Interviewer: What chemical problem does this site on D-ribose pyranase from Chitinophaga lutea pose?

Designer: A binder has to cover a helix and the adjoining loop, where small nonpolar patches and exposed backbone lie among acidic and basic side chains. The binder here is a 69-residue miniprotein. All structures and binding effects are computed, and only experiments could confirm them.

Interviewer: The target sequence is: MPAESWQRTVEQQLPLLGHRNWVLIVDKAFPDQTNAGILTVNTGAAMPEVLEFVQRQLVASPHVKPIVYRDAELAYMTDSLSPGITAAEKEIATVLGPQKVNVILHDTVFGKMSAAAGTFSVLVLKTESLHPYTSVFFELDCAYWSNEKETALRRKMNP

The starting binder, our first parent sequence, is: MDKQERYYFKIARIDRNGGTEADRRALIERARRDGYEYFALKLENAPEEELEIIFRAAIRILRRRGLIR

This is the structural model for those sequences.
Amino acid sequence: MPAESWQRTVEQQLPLLGHRNWVLIVDKAFPDQTNAGILTVNTGAAMPEVLEFVQRQLVASPHVKPIVYRDAELAYMTDSLSPGITAAEKEIATVLGPQKVNVILHDTVFGKMSAAAGTFSVLVLKTESLHPYTSVFFELDCAYWSNEKETALRRKMNP
Amino acid sequence: MDKQERYYFKIARIDRNGGTEADRRALIERARRDGYEYFALKLENAPEEELEIIFRAAIRILRRRGLIR
Repeated sequence: MPAESWQRTVEQQLPLLGHRNWVLIVDKAFPDQTNAGILTVNTGAAMPEVLEFVQRQLVASPHVKPIVYRDAELAYMTDSLSPGITAAEKEIATVLGPQKVNVILHDTVFGKMSAAAGTFSVLVLKTESLHPYTSVFFELDCAYWSNEKETALRRKMNP
Repeated sequence: MDKQERYYFKIARIDRNGGTEADRRALIERARRDGYEYFALKLENAPEEELEIIFRAAIRILRRRGLIR
């Protein structure tokens, strides 16, 4: 039987994902982790296409909002190190668009994601990109809750 | 219209106006005022030969969403 498209997999998985889950859009060589909670999907598609689709699905999702991370190493990448990366990144950055982005070292964001993956599901979308350090990491947060609301609740519980 | 779509329209307008340095600088300043420093930095660091990539990406997104012809 033919495999379902990666778009259908995203549509089926996002409603199951919530606070503390992650969605990653990664280059081809991004490591495939053995954690039971990690679902890796090979898209066969270019990174800008996958990113645009995932962002549309996240905007349509009433239950989650993304916290975005990018690798700090990317700012030091050059076309001599990875041919075509500056052009590829300009397209990715445009598709990512205006929003807050947390730029931190690769090992730091990978460590945050891997710690979550010990308990919580992670969806990994492997793209056809051959440019290292260009991954987009989405940490999902609850769209209808906040630390402010949590504090207010805790005050009511402990008058 | 969401903030992302507003920016894509601004980028498309810059392309329509001939992609002037002044229009690009105004967009960068607007992005910084709105708190989108990462996006502003990416626009600021784009050499002229890569501006077409930015314009094409914004226009493609608008077309896929049915917001322009």

What happens with Tyr38Phe and Phe39Lys in the binder?

Designer: Predicted affinity falls sharply. In the parent sequence, Tyr38 hydrogen-bonds to the target's Arg70 and Glu89, while Phe39 rests against its Gly97 and Pro98. The mutant cannot be placed reliably, so its contacts are unknown. Losing the hydroxyl or putting a charge on that loop could each be responsible.

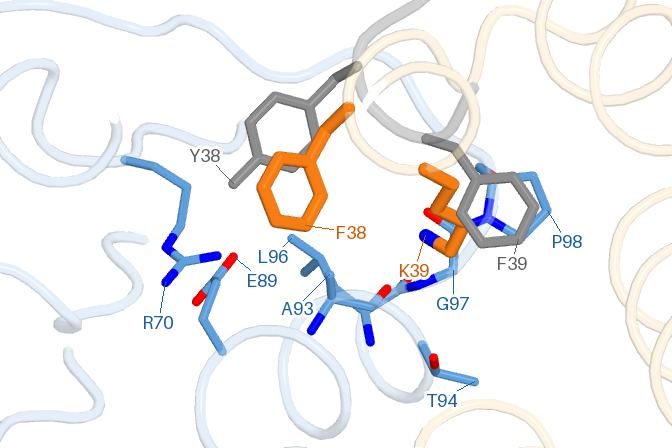
Tyr38Phe and Phe39Lys overlaid on the parent pose near target Arg70, Glu89 and Pro98, with old side chains gray, new ones orange and target residues blue. Only one of the repeated predictions is pictured each time, with dashes for its possible hydrogen bonds; only those that persist from model to model count as bonds in the text.

Interviewer: What about Phe39Trp with Ile61Val?

Designer: That mutant comes out far behind in the prediction. Trp39 still meets target Gly97 and Pro98, and Val61 still meets Glu52 and Val95, but the binder shifts and its Glu50 no longer lies against target Thr86. The larger ring or the shorter side chain may disturb the fit.

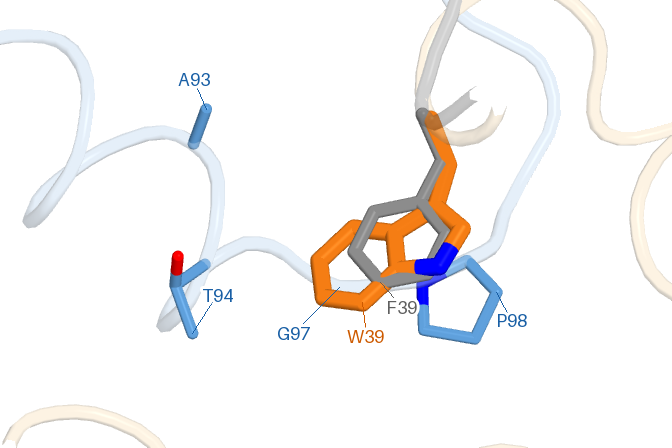
Phe39Trp beside target Gly97 and Pro98.

Interviewer: And Phe9Leu with Ala57Val?

Designer: The pair is predicted to improve binding, and both enter the parent sequence. Position 9 has no lasting target contact either way. Ala57, in the binder's fourth helix, touches target Thr94, whereas valine also reaches Glu91. Its extra methyl groups plausibly fill space against the target helix, although the two effects cannot be separated.

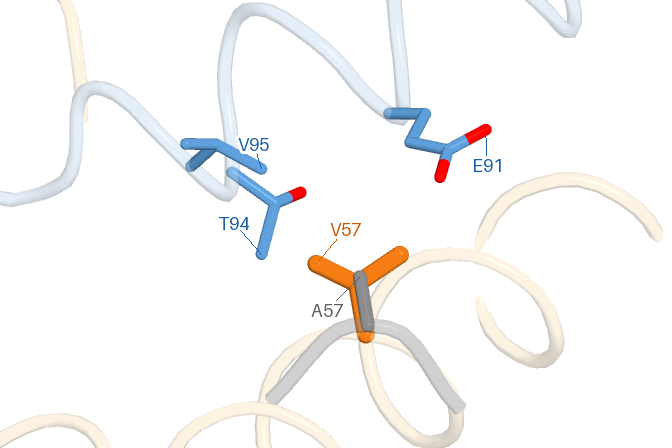
Ala57Val with target Glu91, Thr94 and Val95.

Interviewer: How does Glu50Trp compare with that new parent?

Designer: It underperforms badly in silico. Binder Glu50 forms a salt bridge with target Lys90. Tryptophan still touches the lysine but cannot pair with its charge, and binder residues 42 and 54 lose their contacts with Lys90 too. I infer that a carboxylate suits this spot better than a bulky ring.

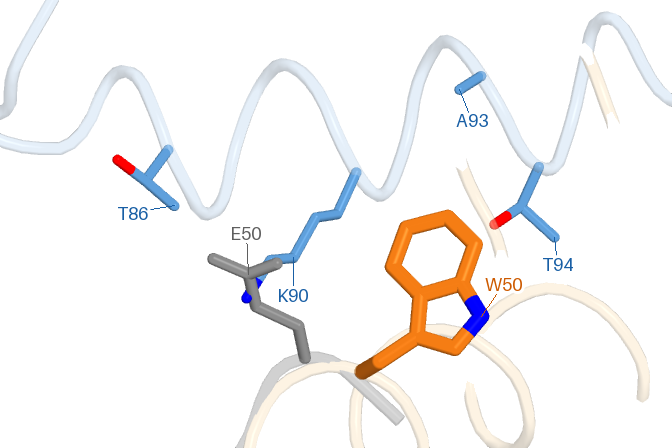
Glu50Trp near target Thr86 and Lys90.

Interviewer: What do Arg13Glu and Lys42Ile do?

Designer: Predicted affinity rises, and both are kept. Position 13 stays off the interface. Lys42, in the binder's third helix, has a salt bridge with target Glu89, a backbone hydrogen bond to Lys90 and contact with Ala93. Isoleucine gives up the polar bonds and sits against Lys90 and Ala93. Nonpolar contact may serve better than an exposed ion pair, but Arg13Glu could also contribute.

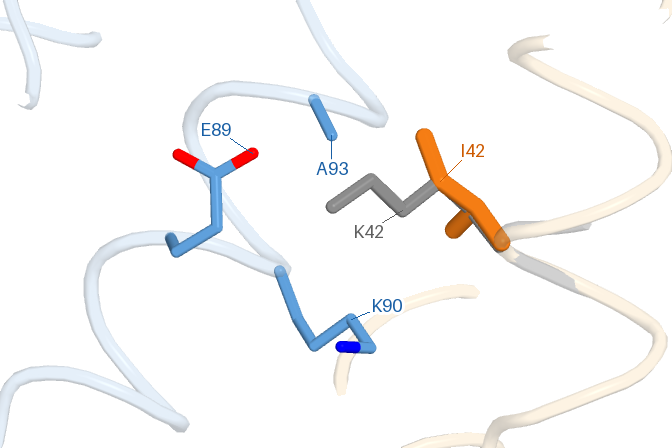
Lys42Ile alongside target Glu89, Lys90 and Ala93.

Interviewer: Suppose we combine Tyr36Leu and Arg60Tyr.

Designer: They are predicted to impair binding severely. In a binder loop, Leu36 touches target Pro98 and Gln99 just as tyrosine does. Tyr60, however, loses arginine's salt bridge with target Glu91 and finds no other partner. That is the visible loss, though leucine may also be a poorer match than a flat ring.

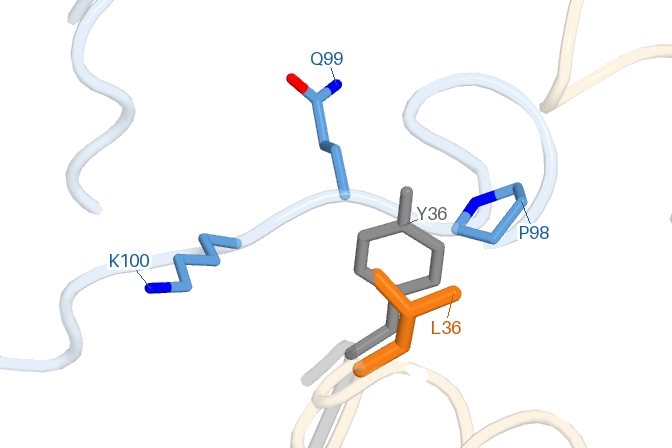
Tyr36Leu next to target Pro98, Gln99 and Lys100.

Interviewer: What about Leu41Asp alone?

Designer: It outperforms the parent sequence in silico and is carried forward. Neither side chain makes steady contact with the target. Binder Tyr38 even loses its hydrogen bond to target Glu89, and Ile42 its contact with Ala93, so the contacts do not explain the gain.

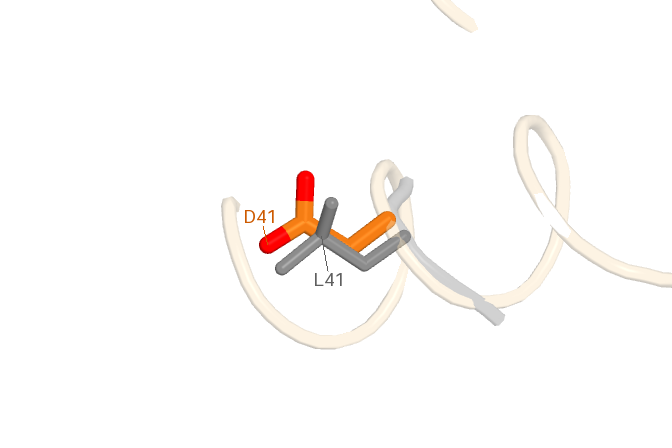
Leu41Asp, with no target residue close enough to draw.

Interviewer: And Asp2Thr?

Designer: Predicted affinity hardly moves, so Asp2 stays. Both residues merely graze target Val59 from near the start of the binder chain.

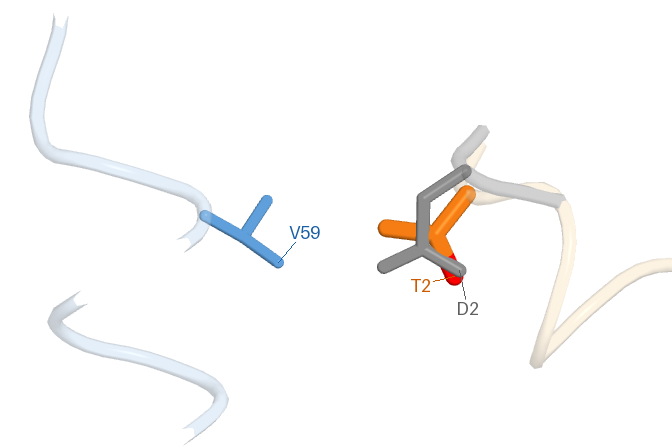
Asp2Thr near target Val59.

Interviewer: How do Tyr8Leu and Arg65Gln fare together?

Designer: The mutant lands far behind in the prediction. Binder Tyr8 hydrogen-bonds to the backbone of target Thr94 and Val95, while leucine has no hydroxyl and only brushes Thr94. Gln65 loses arginine's salt bridge with target Glu52 and scarcely reaches Glu52 or Arg56. Two polar attachments disappear at once, and either might matter.

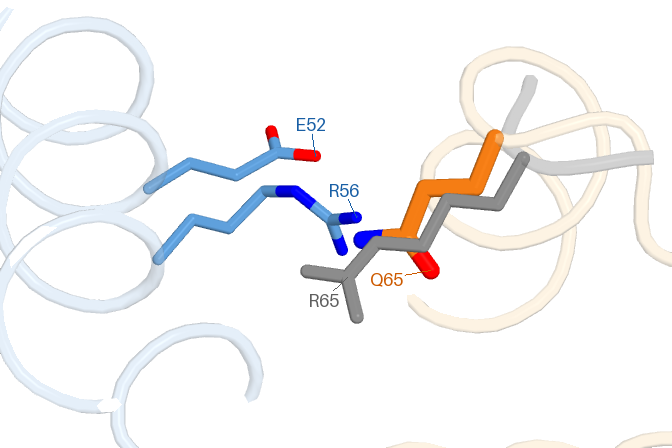
Arg65Gln facing target Glu52 and Arg56.

Interviewer: What does Arg30Ser do?

Designer: It comes out level in the prediction and is not kept. Neither residue at this position in the binder's second helix engages the target.

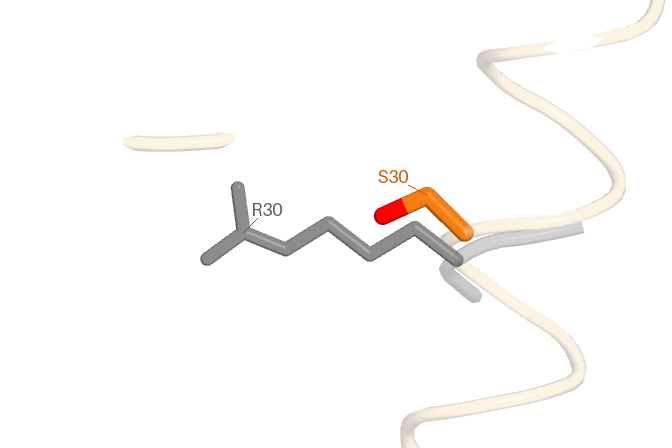
Arg30Ser, with no target residue within drawing range.

Interviewer: And Lys10Arg with Ala31Leu?

Designer: This mutant comes out ahead in the prediction and becomes the parent sequence. Position 10 remains out of contact. Leu31 reaches target Pro98, which alanine does not, while binder Gln4 loses a hydrogen bond to the backbone of target Val95. Covering more of the proline ring may help, but that effect is not isolated.

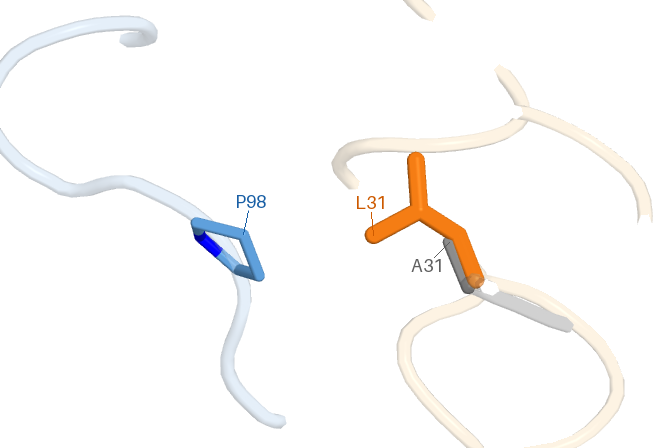
Ala31Leu and target Pro98.

Interviewer: What happens with Tyr8Arg and Tyr36Leu?

Designer: Predicted affinity drops steeply. The parent's tyrosines hold the backbone of target Thr94 and Val95 and lie against Pro98 and Gln99, respectively. No dependable binding arrangement emerges for the mutant. Both positions have featured in earlier large predicted losses, always with a second substitution, so the blame remains unassigned.

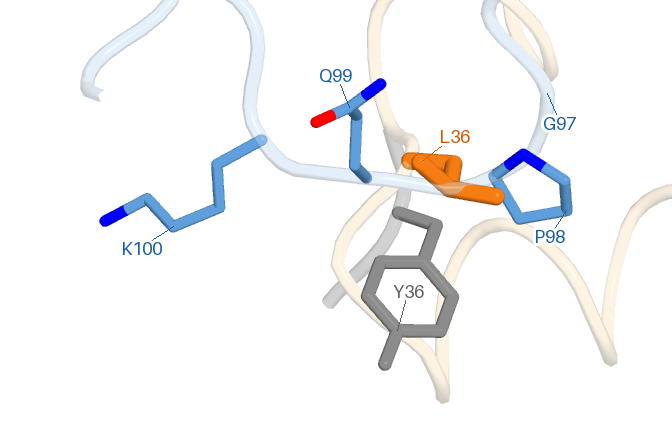
Tyr36Leu overlaid on the parent pose near target Pro98 and Gln99.

Interviewer: What about Val57Asp?

Designer: It is predicted to impair binding greatly. Valine offers a nonpolar surface to target Glu91 and Thr94. Aspartate still touches Thr94 but brings a negative charge close to Glu91, and binder Ile42 loses contact with target Lys90. Repulsion and the cost of stripping water from a carboxylate are likely causes.

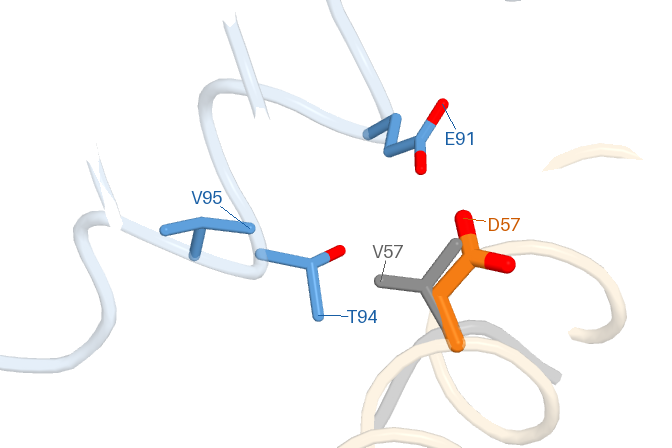
Val57Asp beside target Glu91 and Thr94.

Interviewer: And Tyr36His with Phe39Leu?

Designer: The two designs perform about equally in silico, so the parent sequence stands. His36 keeps the contacts with target Pro98 and Gln99. Leu39 keeps Gly97 and Pro98 but lets go of Thr94. Binder Lys3 gains contact with the target loop as Leu31 loses it. Apparently a smaller ring at 36 and a smaller hydrophobic residue at 39 are acceptable together.

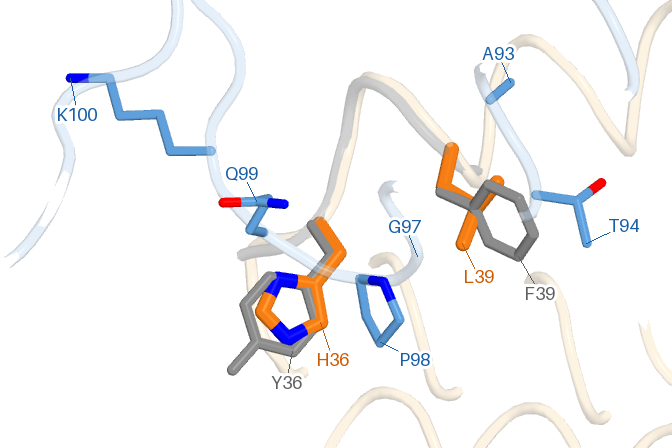
Phe39Leu and Tyr36His near target Thr94, Gly97, Pro98 and Gln99.

Interviewer: What does reversing a charge with Arg65Asp do?

Designer: Predicted affinity falls. Binder Arg65 pairs with target Glu52 despite sitting near the like-charged Arg56. Aspartate pairs with Arg56 instead, and binder Arg60 picks up Glu52. However, binder Arg64 now lies close to Arg56, and Tyr8 loses its hydrogen bond to the target's Val95 backbone. The new ion pairs seem not to repay those changes.

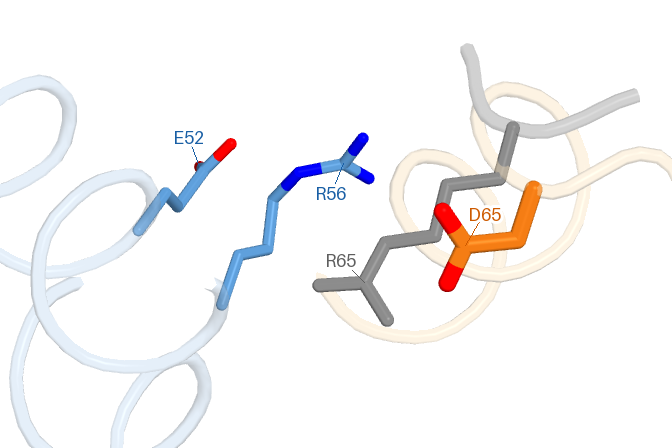
Arg65Asp with target Glu52 and Arg56.

Interviewer: How about Leu31Ile with Arg64Ile?

Designer: Predicted binding is essentially unchanged, and neither is adopted. Ile31 loses the contact with target Pro98, and Ile64 loses the salt bridge with Glu52. Binder Gln4 and Tyr8 rearrange their contacts, perhaps compensating. Neither lost interaction looks indispensable, which cautions against crediting Leu31's proline contact for the earlier gain.

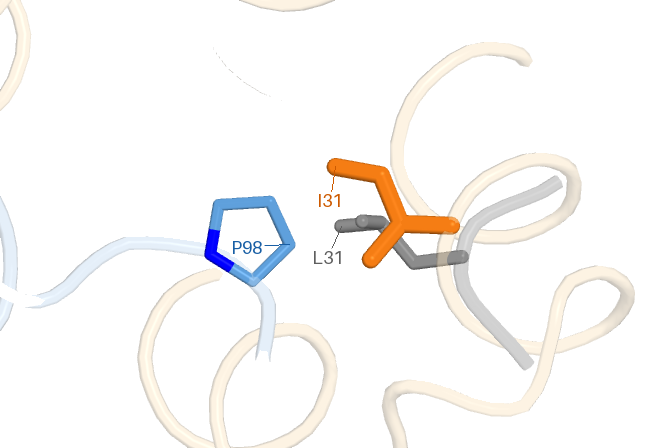
Leu31Ile near target Pro98.

Interviewer: And Arg25Gln?

Designer: It ties with the parent sequence in the prediction, so Arg25 remains. This second-helix position has no regular target partner with either side chain.

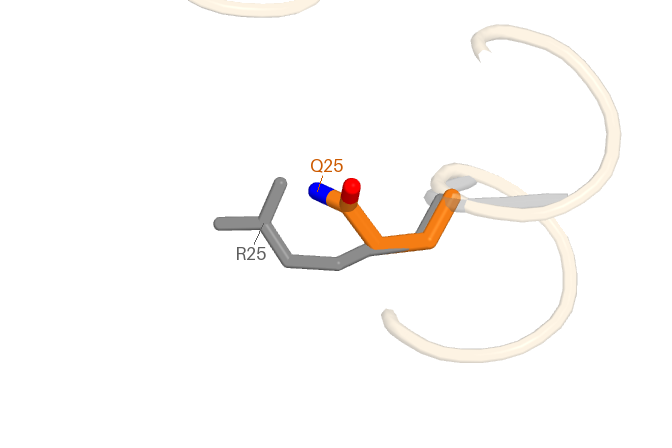
Arg25Gln, with no target residue near enough to show.

Interviewer: What about Asp23Ala in the same helix?

Designer: That mutant underperforms in silico and is dropped. Neither residue holds a target contact, so the interface offers no explanation. Aspartate might help stabilize the binder's own helix, but that is conjecture.

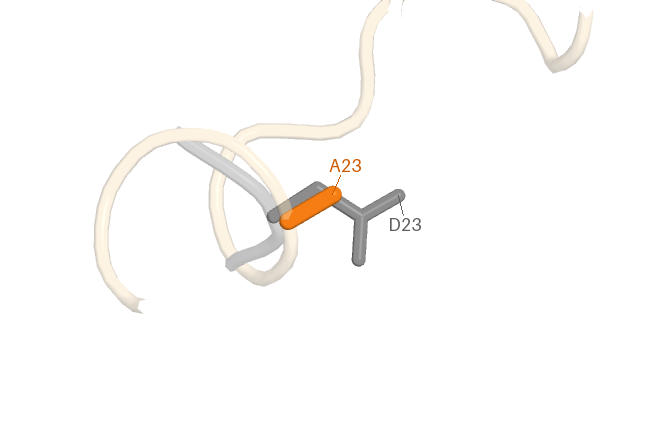
Asp23Ala, with no target residue close enough to appear.

Interviewer: Which design is best overall?

Designer: The one carrying Phe9Leu, Lys10Arg, Arg13Glu, Ala31Leu, Leu41Asp, Lys42Ile and Ala57Val. It comes out far ahead of the start in the prediction, with a confidently modelled interface.

Its sequence is: MDKQERYYLRIAEIDRNGGTEADRRALIERLRRDGYEYFADILENAPEEELEIIFRVAIRILRRRGLIR

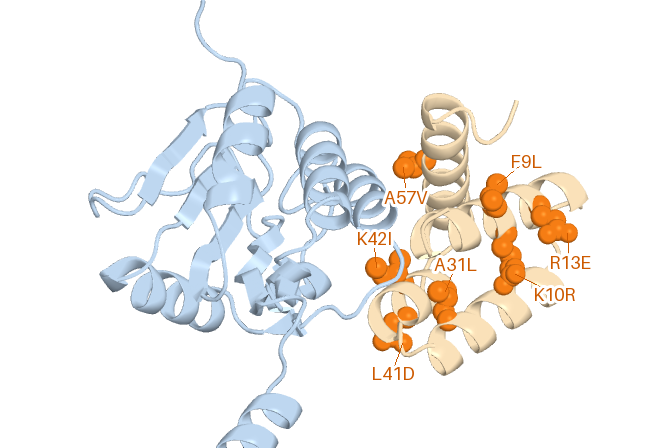
The final complex, with the target pale blue, the binder pale orange and side chains that differ from the start as orange spheres.

Interviewer: What does this target want from a binder?

Designer: The predictions favor nonpolar side chains along the target helix, with binder Ile42, Ile53 and Ile54 against Lys90, Val57 against Glu91 and Thr94, and Ile61 against Val95. Around the target's Pro98 loop, they favor a ring at binder position 36 and phenylalanine or leucine at 39.

They also favor keeping the binder's polar attachments: Tyr8 to the backbone of target Thr94 and Val95, Tyr38 to Arg70, Glu50 to Lys90, Arg60 to Glu91 and Arg65 to Glu52. Among these, only positions 50 and 65 have support from single substitutions.

They disfavor acids at 57 or 65, tryptophan at 50 and alanine at 23. With less certainty, since these come only in pairs, they argue against leucine at 36, lysine or tryptophan at 39, and removing the hydroxyls of Tyr8 and Tyr38.